Editing a helical minibinder against a Clostridium four-helix bundle protein

The binder covers a helical face of its target, a four-helix bundle protein from Clostridium. This surface combines nonpolar side chains with small residues such as serine, alanine and cysteine, and several charged groups offer polar partners.

Target sequence: MIKQINTEDKNYLESIKAEDIVIKDFRKLRAYQLSLELIKKIIVIANKLPKYETYVLKDQIIRASYGVSAQIAEGNGGLYTKREIQFCSTATASLCEVQAWLDICLLNNYITSEEQIQIEKIAIEIKSLLVTYVRGLLQ

Starting binder, 92 residues: MSERKARLLVLFMELLLILSQRGIRREIFLEVYSAMMSFQRNPDPEAFVEELIKLAERAVDVSPDPEKTREELKPNMEALREERREIREERQ

Modelled complex:
Amino acid sequence: MIKQINTEDKNYLESIKAEDIVIKDFRKLRAYQLSLELIKKIIVIANKLPKYETYVLKDQIIRASYGVSAQIAEGNGGLYTKREIQFCSTATASLCEVQAWLDICLLNNYITSEEQIQIEKIAIEIKSLLVTYVRGLLQ
Amino acid sequence: MSERKARLLVLFMELLLILSQRGIRREIFLEVYSAMMSFQRNPDPEAFVEELIKLAERAVDVSPDPEKTREELKPNMEALREERREIREERQ
Repeated sequence: MIKQINTEDKNYLESIKAEDIVIKDFRKLRAYQLSLELIKKIIVIANKLPKYETYVLKDQIIRASYGVSAQIAEGNGGLYTKREIQFCSTATASLCEVQAWLDICLLNNYITSEEQIQIEKIAIEIKSLLVTYVRGLLQ
Repeated sequence: MSERKARLLVLFMELLLILSQRGIRREIFLEVYSAMMSFQRNPDPEAFVEELIKLAERAVDVSPDPEKTREELKPNMEALREERREIREERQ
């Protein structure tokens, strides 16, 4: 985790005006709201996993899904546009990790193809919203 | 973070979105994830861009519909190749 303000971030802070500072509420972001729905569905699946999967599959898929929401919230709460892109990119990577764990769940018959499709639809929508958001930050 | 790093992260996110929509296999996702983690730990824009291009090309080859996947990835791949060209020119 980066704990220092680098020169580029310092220059950005010095260039902004007080009236241009917008304090965002990440709870209003559709991407964040969908990430909570993703977690809810992942928890349902995780609770159905065999006991012997507790420390690998269950732990990993839950951690990745929680990471999506945390990264979106952390990125949206900052004043630094470039840091928002970094957190959004990390959230996107975590979504891919969730999808990879879902493949393993399907391979082992822990979920049905319909369950995987429903959850992946949400994951892809979150990715799409994040891409659109960061494209706007670059313009 | 430099402007190049920001552009590369957006291209990374776009790549992952397109691959997700094309049903690309799990091992490709894990390799993309690994490339991202390596880039964050030790930022090397040229190595990152090279890895993303390589992974995108392999994703096309293993895709259920390679021609469709190639078409959808074309703008992203062109942008990645342009970034690579710029980085190499700066080293000359």

The binder's first helix lays Leu9, Val10, Met13 and Leu17 against a patch that includes target Ile85, Ser89, Val131 and Val134. Its second helix runs along the target from Ser89 to Ile104. All structures and binding effects described here are computed, and none has been tested by experiment. Each variant edits the reference, meaning the best binder so far, initially the starting design.

1. Due to Lys5→Asp + Ser20→Thr + Asn76→Leu, the interaction is predicted to be undermined. Thr20 keeps serine's packing against target Ile124 and hydrogen bond to Lys127, while Asp5 and Leu76 make no lasting contact. Binder Arg26 and Phe29 lose their packing with target Ala100 and Gln99, respectively, which may explain the decline.

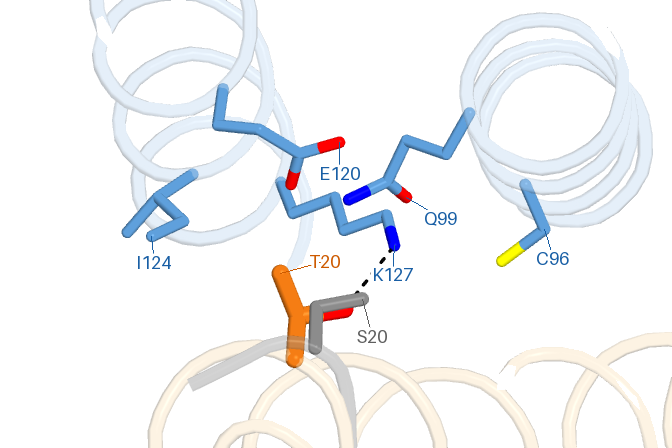
Ser20→Thr, with the old side chain gray, the new one orange, and target residues including Ile124 and Lys127 blue. The close-ups each come from a single predicted structure, whose polar contacts are dashed; only those that persist from model to model count as bonds in the text.

2. For Met13→Leu + Ser20→Ala, predicted binding to the target is far lower, and no reliable bound arrangement emerges. In the reference, Met13 nestles among target Cys88, Ser89, Thr92, Leu130, Val131 and Val134. Branched leucine may fit there less well than flexible methionine, but Ala20 also gives up a hydrogen-bonding hydroxyl.

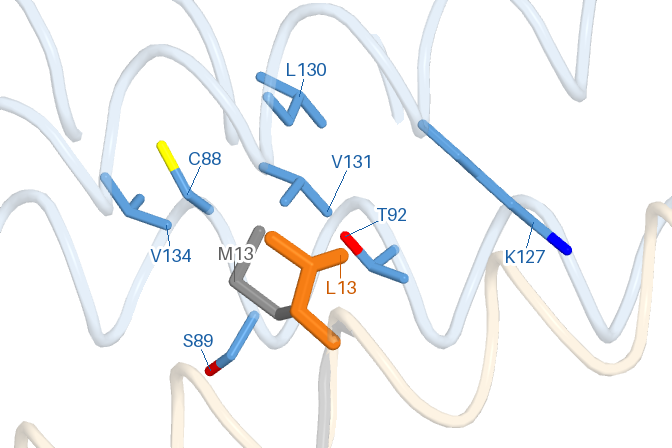
Met13→Leu, laid onto the earlier design's pose, amid target Cys88, Thr92, Leu130 and Val134.

3. Binding with Phe29→Thr is predicted to hold, and the reference stays. The ring lies against target Cys96 and Gln99, whereas threonine only grazes Cys96. An aromatic side chain therefore seems dispensable at this point on the second helix.

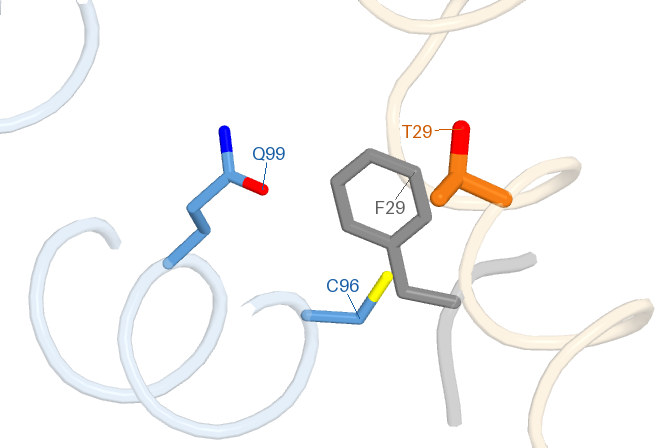
Phe29→Thr beside target Cys96 and Gln99.

4. Variant Leu17→His + Ser20→Ile + Arg26→Leu is predicted to be strongly affinity-lowering. It cannot be placed on the target with confidence. The edits put a polar ring where leucine meets target Val131, remove the hydroxyl that bonds to Lys127, and delete a positive charge near Asp103. Any of these could contribute.

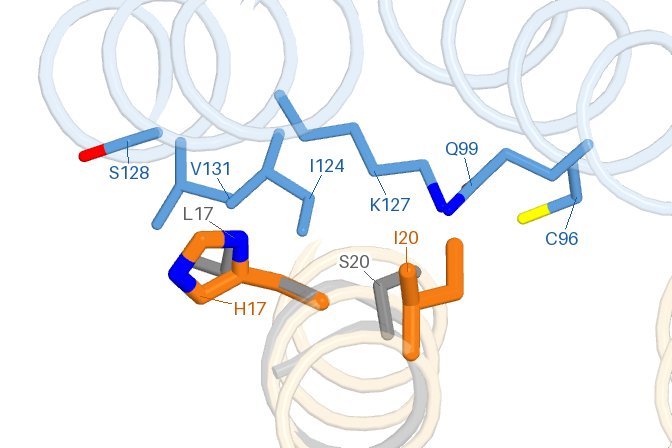
Ser20→Ile + Leu17→His, laid onto the earlier design's pose, near target Ile124, Lys127 and Val131.

5. Should Met13→Phe + Glu14→Arg be adopted, the target is expected to be held far more weakly. The new contacts are uncertain, but the old ones suggest why. A rigid ring may crowd methionine's site, and arginine would face target Arg135 with a like charge where glutamate forms a salt bridge.

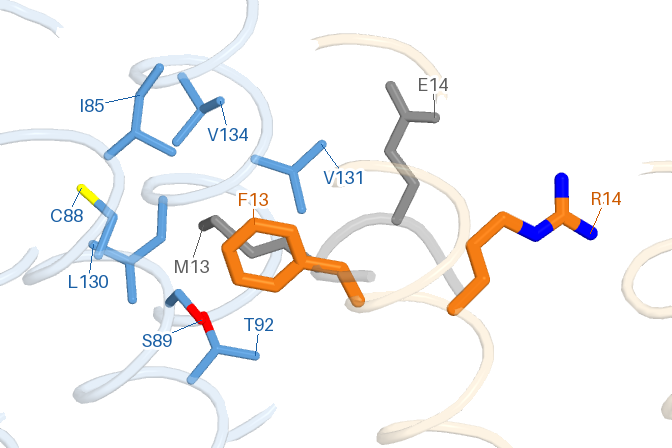
Met13→Phe + Glu14→Arg with target Ile85, Cys88, Val131 and Val134.

6. Due to Tyr33→Asn, the modeled interaction is reinforced, and this variant becomes the reference. Both side chains rest on target Ala93, and binder Arg26 loses its packing with target Ala100, so the contacts do not explain the gain. A compact polar group may simply be easier to accommodate here.

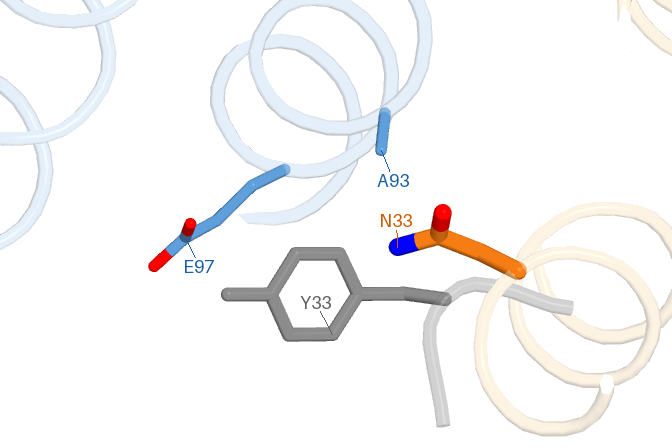
Tyr33→Asn beside target Ala93 and Glu97.

7. For Leu9→Val + Met13→Leu + Phe29→Tyr, computed binding is much lower, with no dependable model of the complex. Valine shortens a side chain that reaches target Ile85, Gln86 and Ser89, and tyrosine adds a hydroxyl near Cys96 and Gln99. Leu13 again accompanies a large loss, although never as the sole edit.

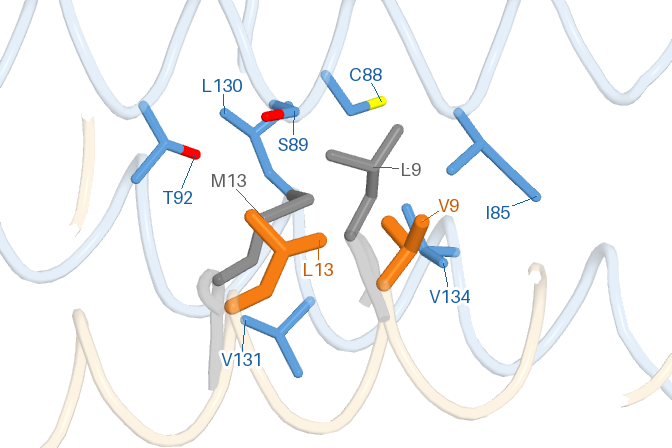
Met13→Leu + Leu9→Val with target Ile85, Ser89, Thr92 and Val131.

8. Binding with Met1→Gln + Ser20→Asn is expected to hold, so neither edit is kept. Asn20 preserves the contacts with target Ile124 and Lys127 and adds a hydrogen bond to Gln99. Possibly offsetting this, Gln1 lets go of target Lys82, and binder Leu9 loses its packing against target Ile85.

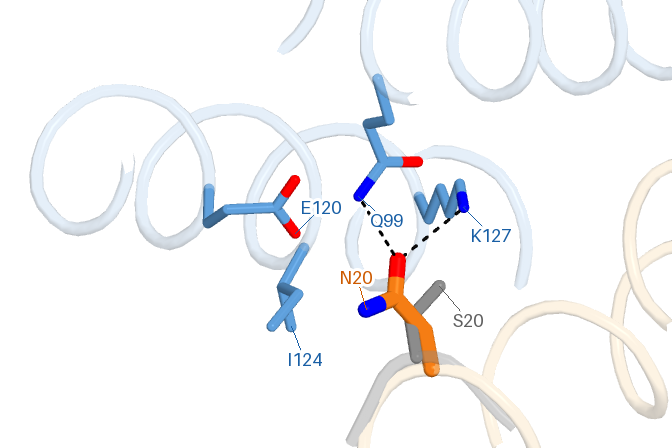
Ser20→Asn near target Gln99, Ile124 and Lys127.

9. Variant Glu14→His + Leu17→Met is computed to be sharply affinity-lowering, and its position on the target is unresolved. Histidine lacks the negative charge that pairs with target Arg135, while methionine reshapes the side chain lying across Lys127, Ser128 and Val131. Their effects cannot be separated.

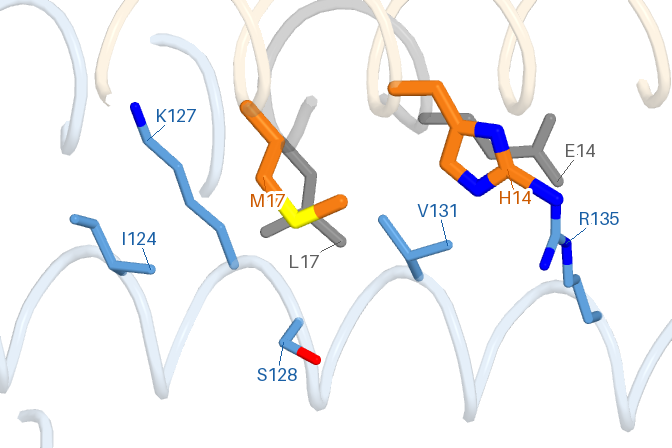
Leu17→Met + Glu14→His near target Lys127, Val131 and Arg135.

10. Should Glu14→Asp + Arg26→Met + Gln40→Lys be adopted, the target is predicted to be held more weakly. Asp14 retains the salt bridge to target Arg135, and position 40 remains marginal. Met26 still touches target Asp103 but forfeits the salt bridges that the reference's arginine makes to Asp103 and Glu120. Leaving these acids without a polar partner is a plausible cost.

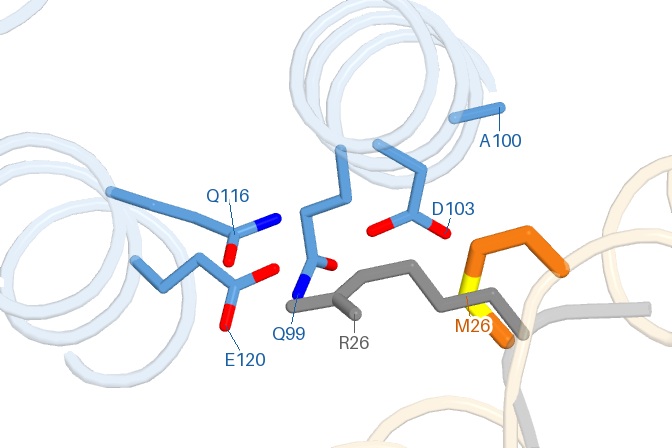
Arg26→Met near target Asp103 and Glu120.

11. Due to Ala6→Leu + Gln40→Ala, the predicted interaction is severely undermined. Leu6 turns light contact with target Lys82 and Ile85 into firmer packing, while Ala40 loses glutamine's faint contact with Ser89 and Thr90. These changes do not account for so large a drop, but they show that added packing guarantees nothing.

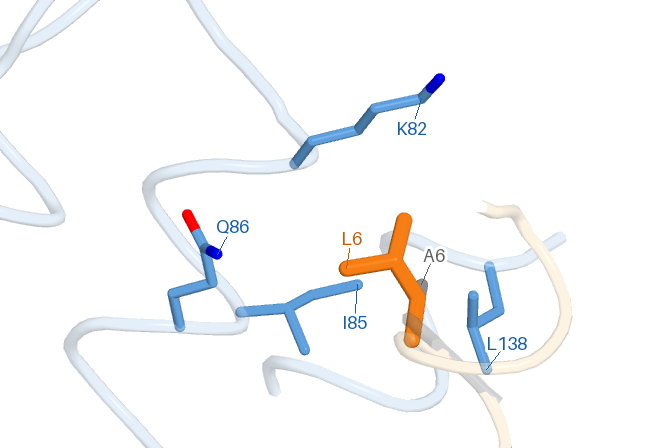
Ala6→Leu near target Lys82, Ile85 and Leu138.

12. For Met36→His + Val49→Ala, predicted binding is higher, and both edits enter the reference. Methionine only brushes target Ser89, whereas histidine hydrogen-bonds to it and packs against Ser89 and Thr90. Binder Arg26 also regains target Ala100. A polar ring suits these hydroxyl-bearing partners, although Ala49, off the interface in the third helix, could help indirectly.

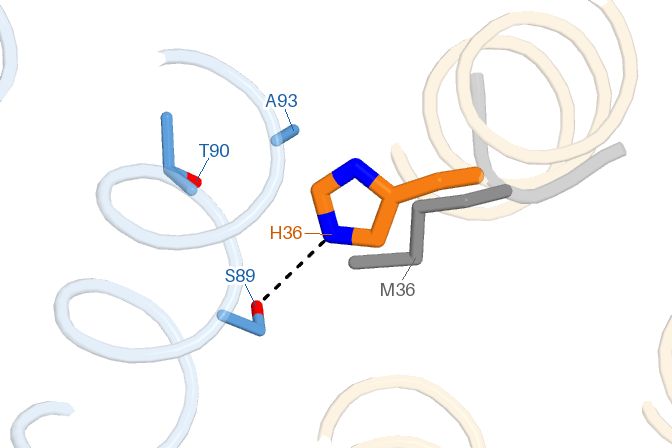
Met36→His beside target Ser89, Thr90 and Ala93.

13. Binding with Leu17→Ala is predicted to worsen. Leucine spans target Lys127, Ser128 and Val131, but alanine scarcely reaches Lys127 and Val131. Because the edit stands alone, it gives direct support for the value of leucine's nonpolar bulk here.

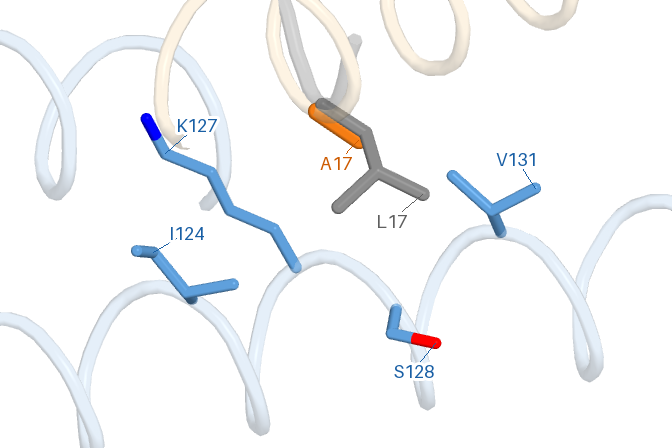
Leu17→Ala opposite target Lys127, Ser128 and Val131.

14. Variant Met1→Phe + Glu3→Ala + Leu9→Phe is modeled as affinity-lowering. Positions 1 and 3 make glancing contacts at most, before and after. Phe9 keeps target Gln86 and Ser89, but both it and binder Val10 lose their packing against target Ile85, suggesting that the ring disturbs the local fit.

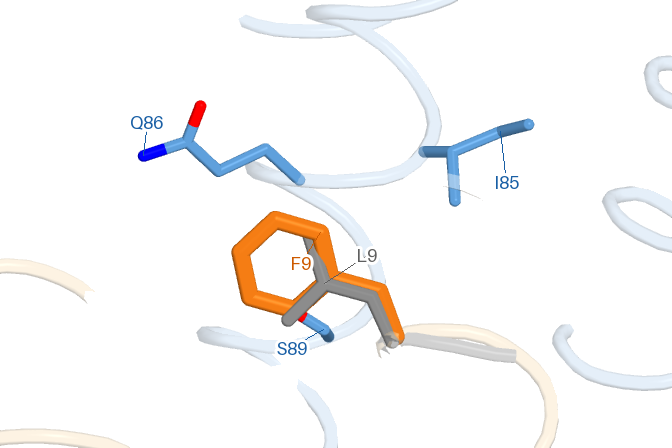
Leu9→Phe beside target Ile85, Gln86 and Ser89.

15. Should Leu9→Tyr + Leu17→Pro + Phe29→Ala be adopted, the target is expected to be held much more weakly. No convincing complex results. Proline lacks the backbone amide hydrogen that a helix needs and may distort the first helix opposite target Val131, though the other edits also replace packing residues.

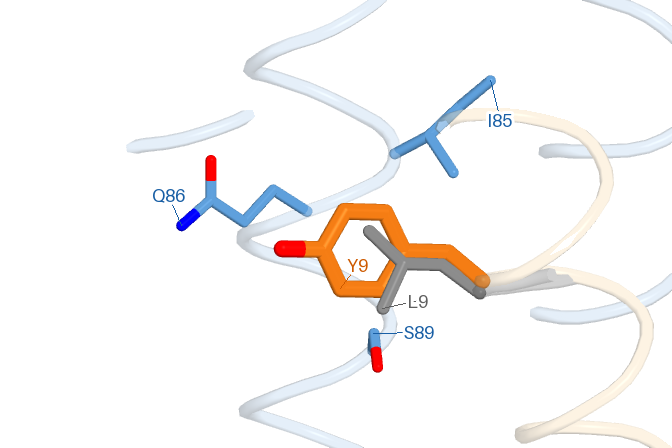
Leu9→Tyr with target Ile85, Gln86 and Ser89.

16. Due to Leu16→Ser + Gln21→Ala + Phe29→Leu, the computed interaction is reinforced, and all three join the reference. Ser16 trades packing against target Thr92 and Cys96 for a hydrogen bond to Lys127. Leu29 keeps target Cys96 but loses Gln99, and position 21 still skims Ile124. Binder Phe12 gains packing with target Thr92 and Ala93, as does binder Glu14 with target Val131, so the smaller side chains may let their neighbors settle closer.

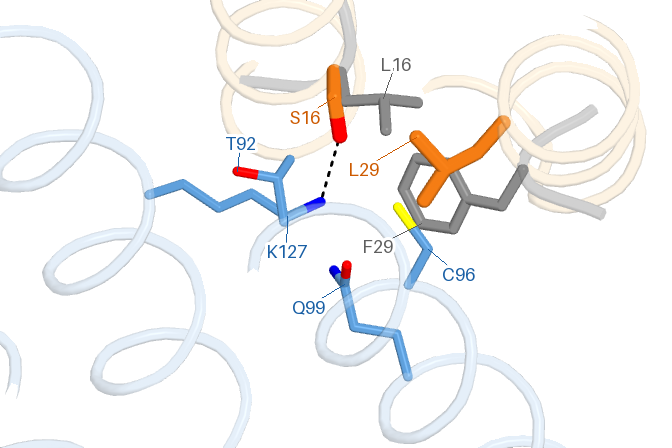
Leu16→Ser + Phe29→Leu near target Thr92, Cys96, Gln99 and Lys127.

17. For Ser16→Ala + Arg26→Thr, predicted binding is steady, and the reference is unchanged. Ala16 loses the hydrogen bond to target Lys127. Thr26 gives up arginine's salt bridges but packs against target Ala100 and Asp103 and hydrogen-bonds to the latter. Neither the serine hydroxyl nor the arginine charge appears essential.

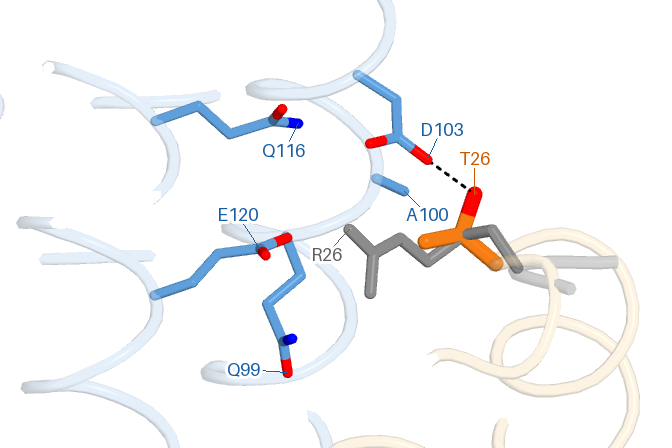
Arg26→Thr near target Ala100, Asp103 and Glu120.

18. Binding with Met1→Phe + Glu14→Asp + Ser20→Gly is expected to worsen. Phe1 still rests on target Lys82 but lacks the backbone hydrogen bond. Asp14 keeps its salt bridge yet loses target Val131, and binder Val10 loses target Ile85. Gly20 surrenders hydrogen bonds to target Gln99 and Lys127 and may loosen the helix. The cost could be shared among these changes.

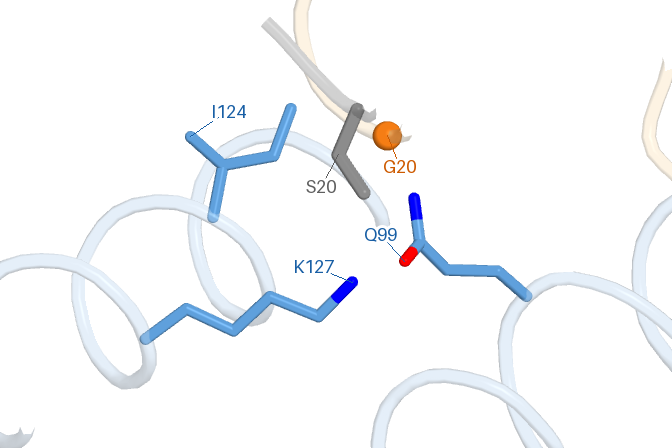
Ser20→Gly near target Gln99, Ile124 and Lys127.

The best design is variant 16, predicted to bind far better than the starting binder, with a confidently modeled interface. It carries Leu16→Ser + Gln21→Ala + Phe29→Leu + Tyr33→Asn + Met36→His + Val49→Ala.

Final binder: MSERKARLLVLFMELSLILSARGIRREILLEVNSAHMSFQRNPDPEAFAEELIKLAERAVDVSPDPEKTREELKPNMEALREERREIREERQ

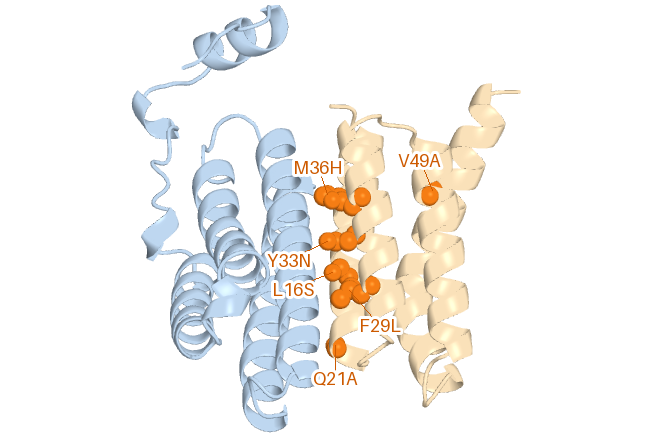
The final complex, with the target pale blue, the binder pale orange, and side chains that differ from the start as orange spheres.

Against this target, the predictions favor a nonpolar ridge on the binder's first helix. Leu9 and Val10 cover target Ile85, Phe12 lies over target Thr92 and Ala93, Met13 fills the space between target Cys88 and Val131, and Leu17 extends the ridge toward target Lys127. Beside it, they favor glutamate at binder position 14 for target Arg135, and serine or asparagine at 20 for target Gln99 and Lys127.

On the second helix, they favor compact or polar side chains: Asn33 against target Ala93, His36 at target Ser89, and a hydrogen-bond donor such as arginine or threonine at 26 for target Asp103. Binder position 29 needs no ring, and position 16 on the first helix can be small.

The clearest edit to avoid is trimming Leu17 to alanine. Replacing binder Met13 or Leu9, removing the charge at 14, or placing a nonpolar residue at 26 also accompanies weaker predicted binding, as does Ala6→Leu + Gln40→Ala, although these warnings all rest on combined edits.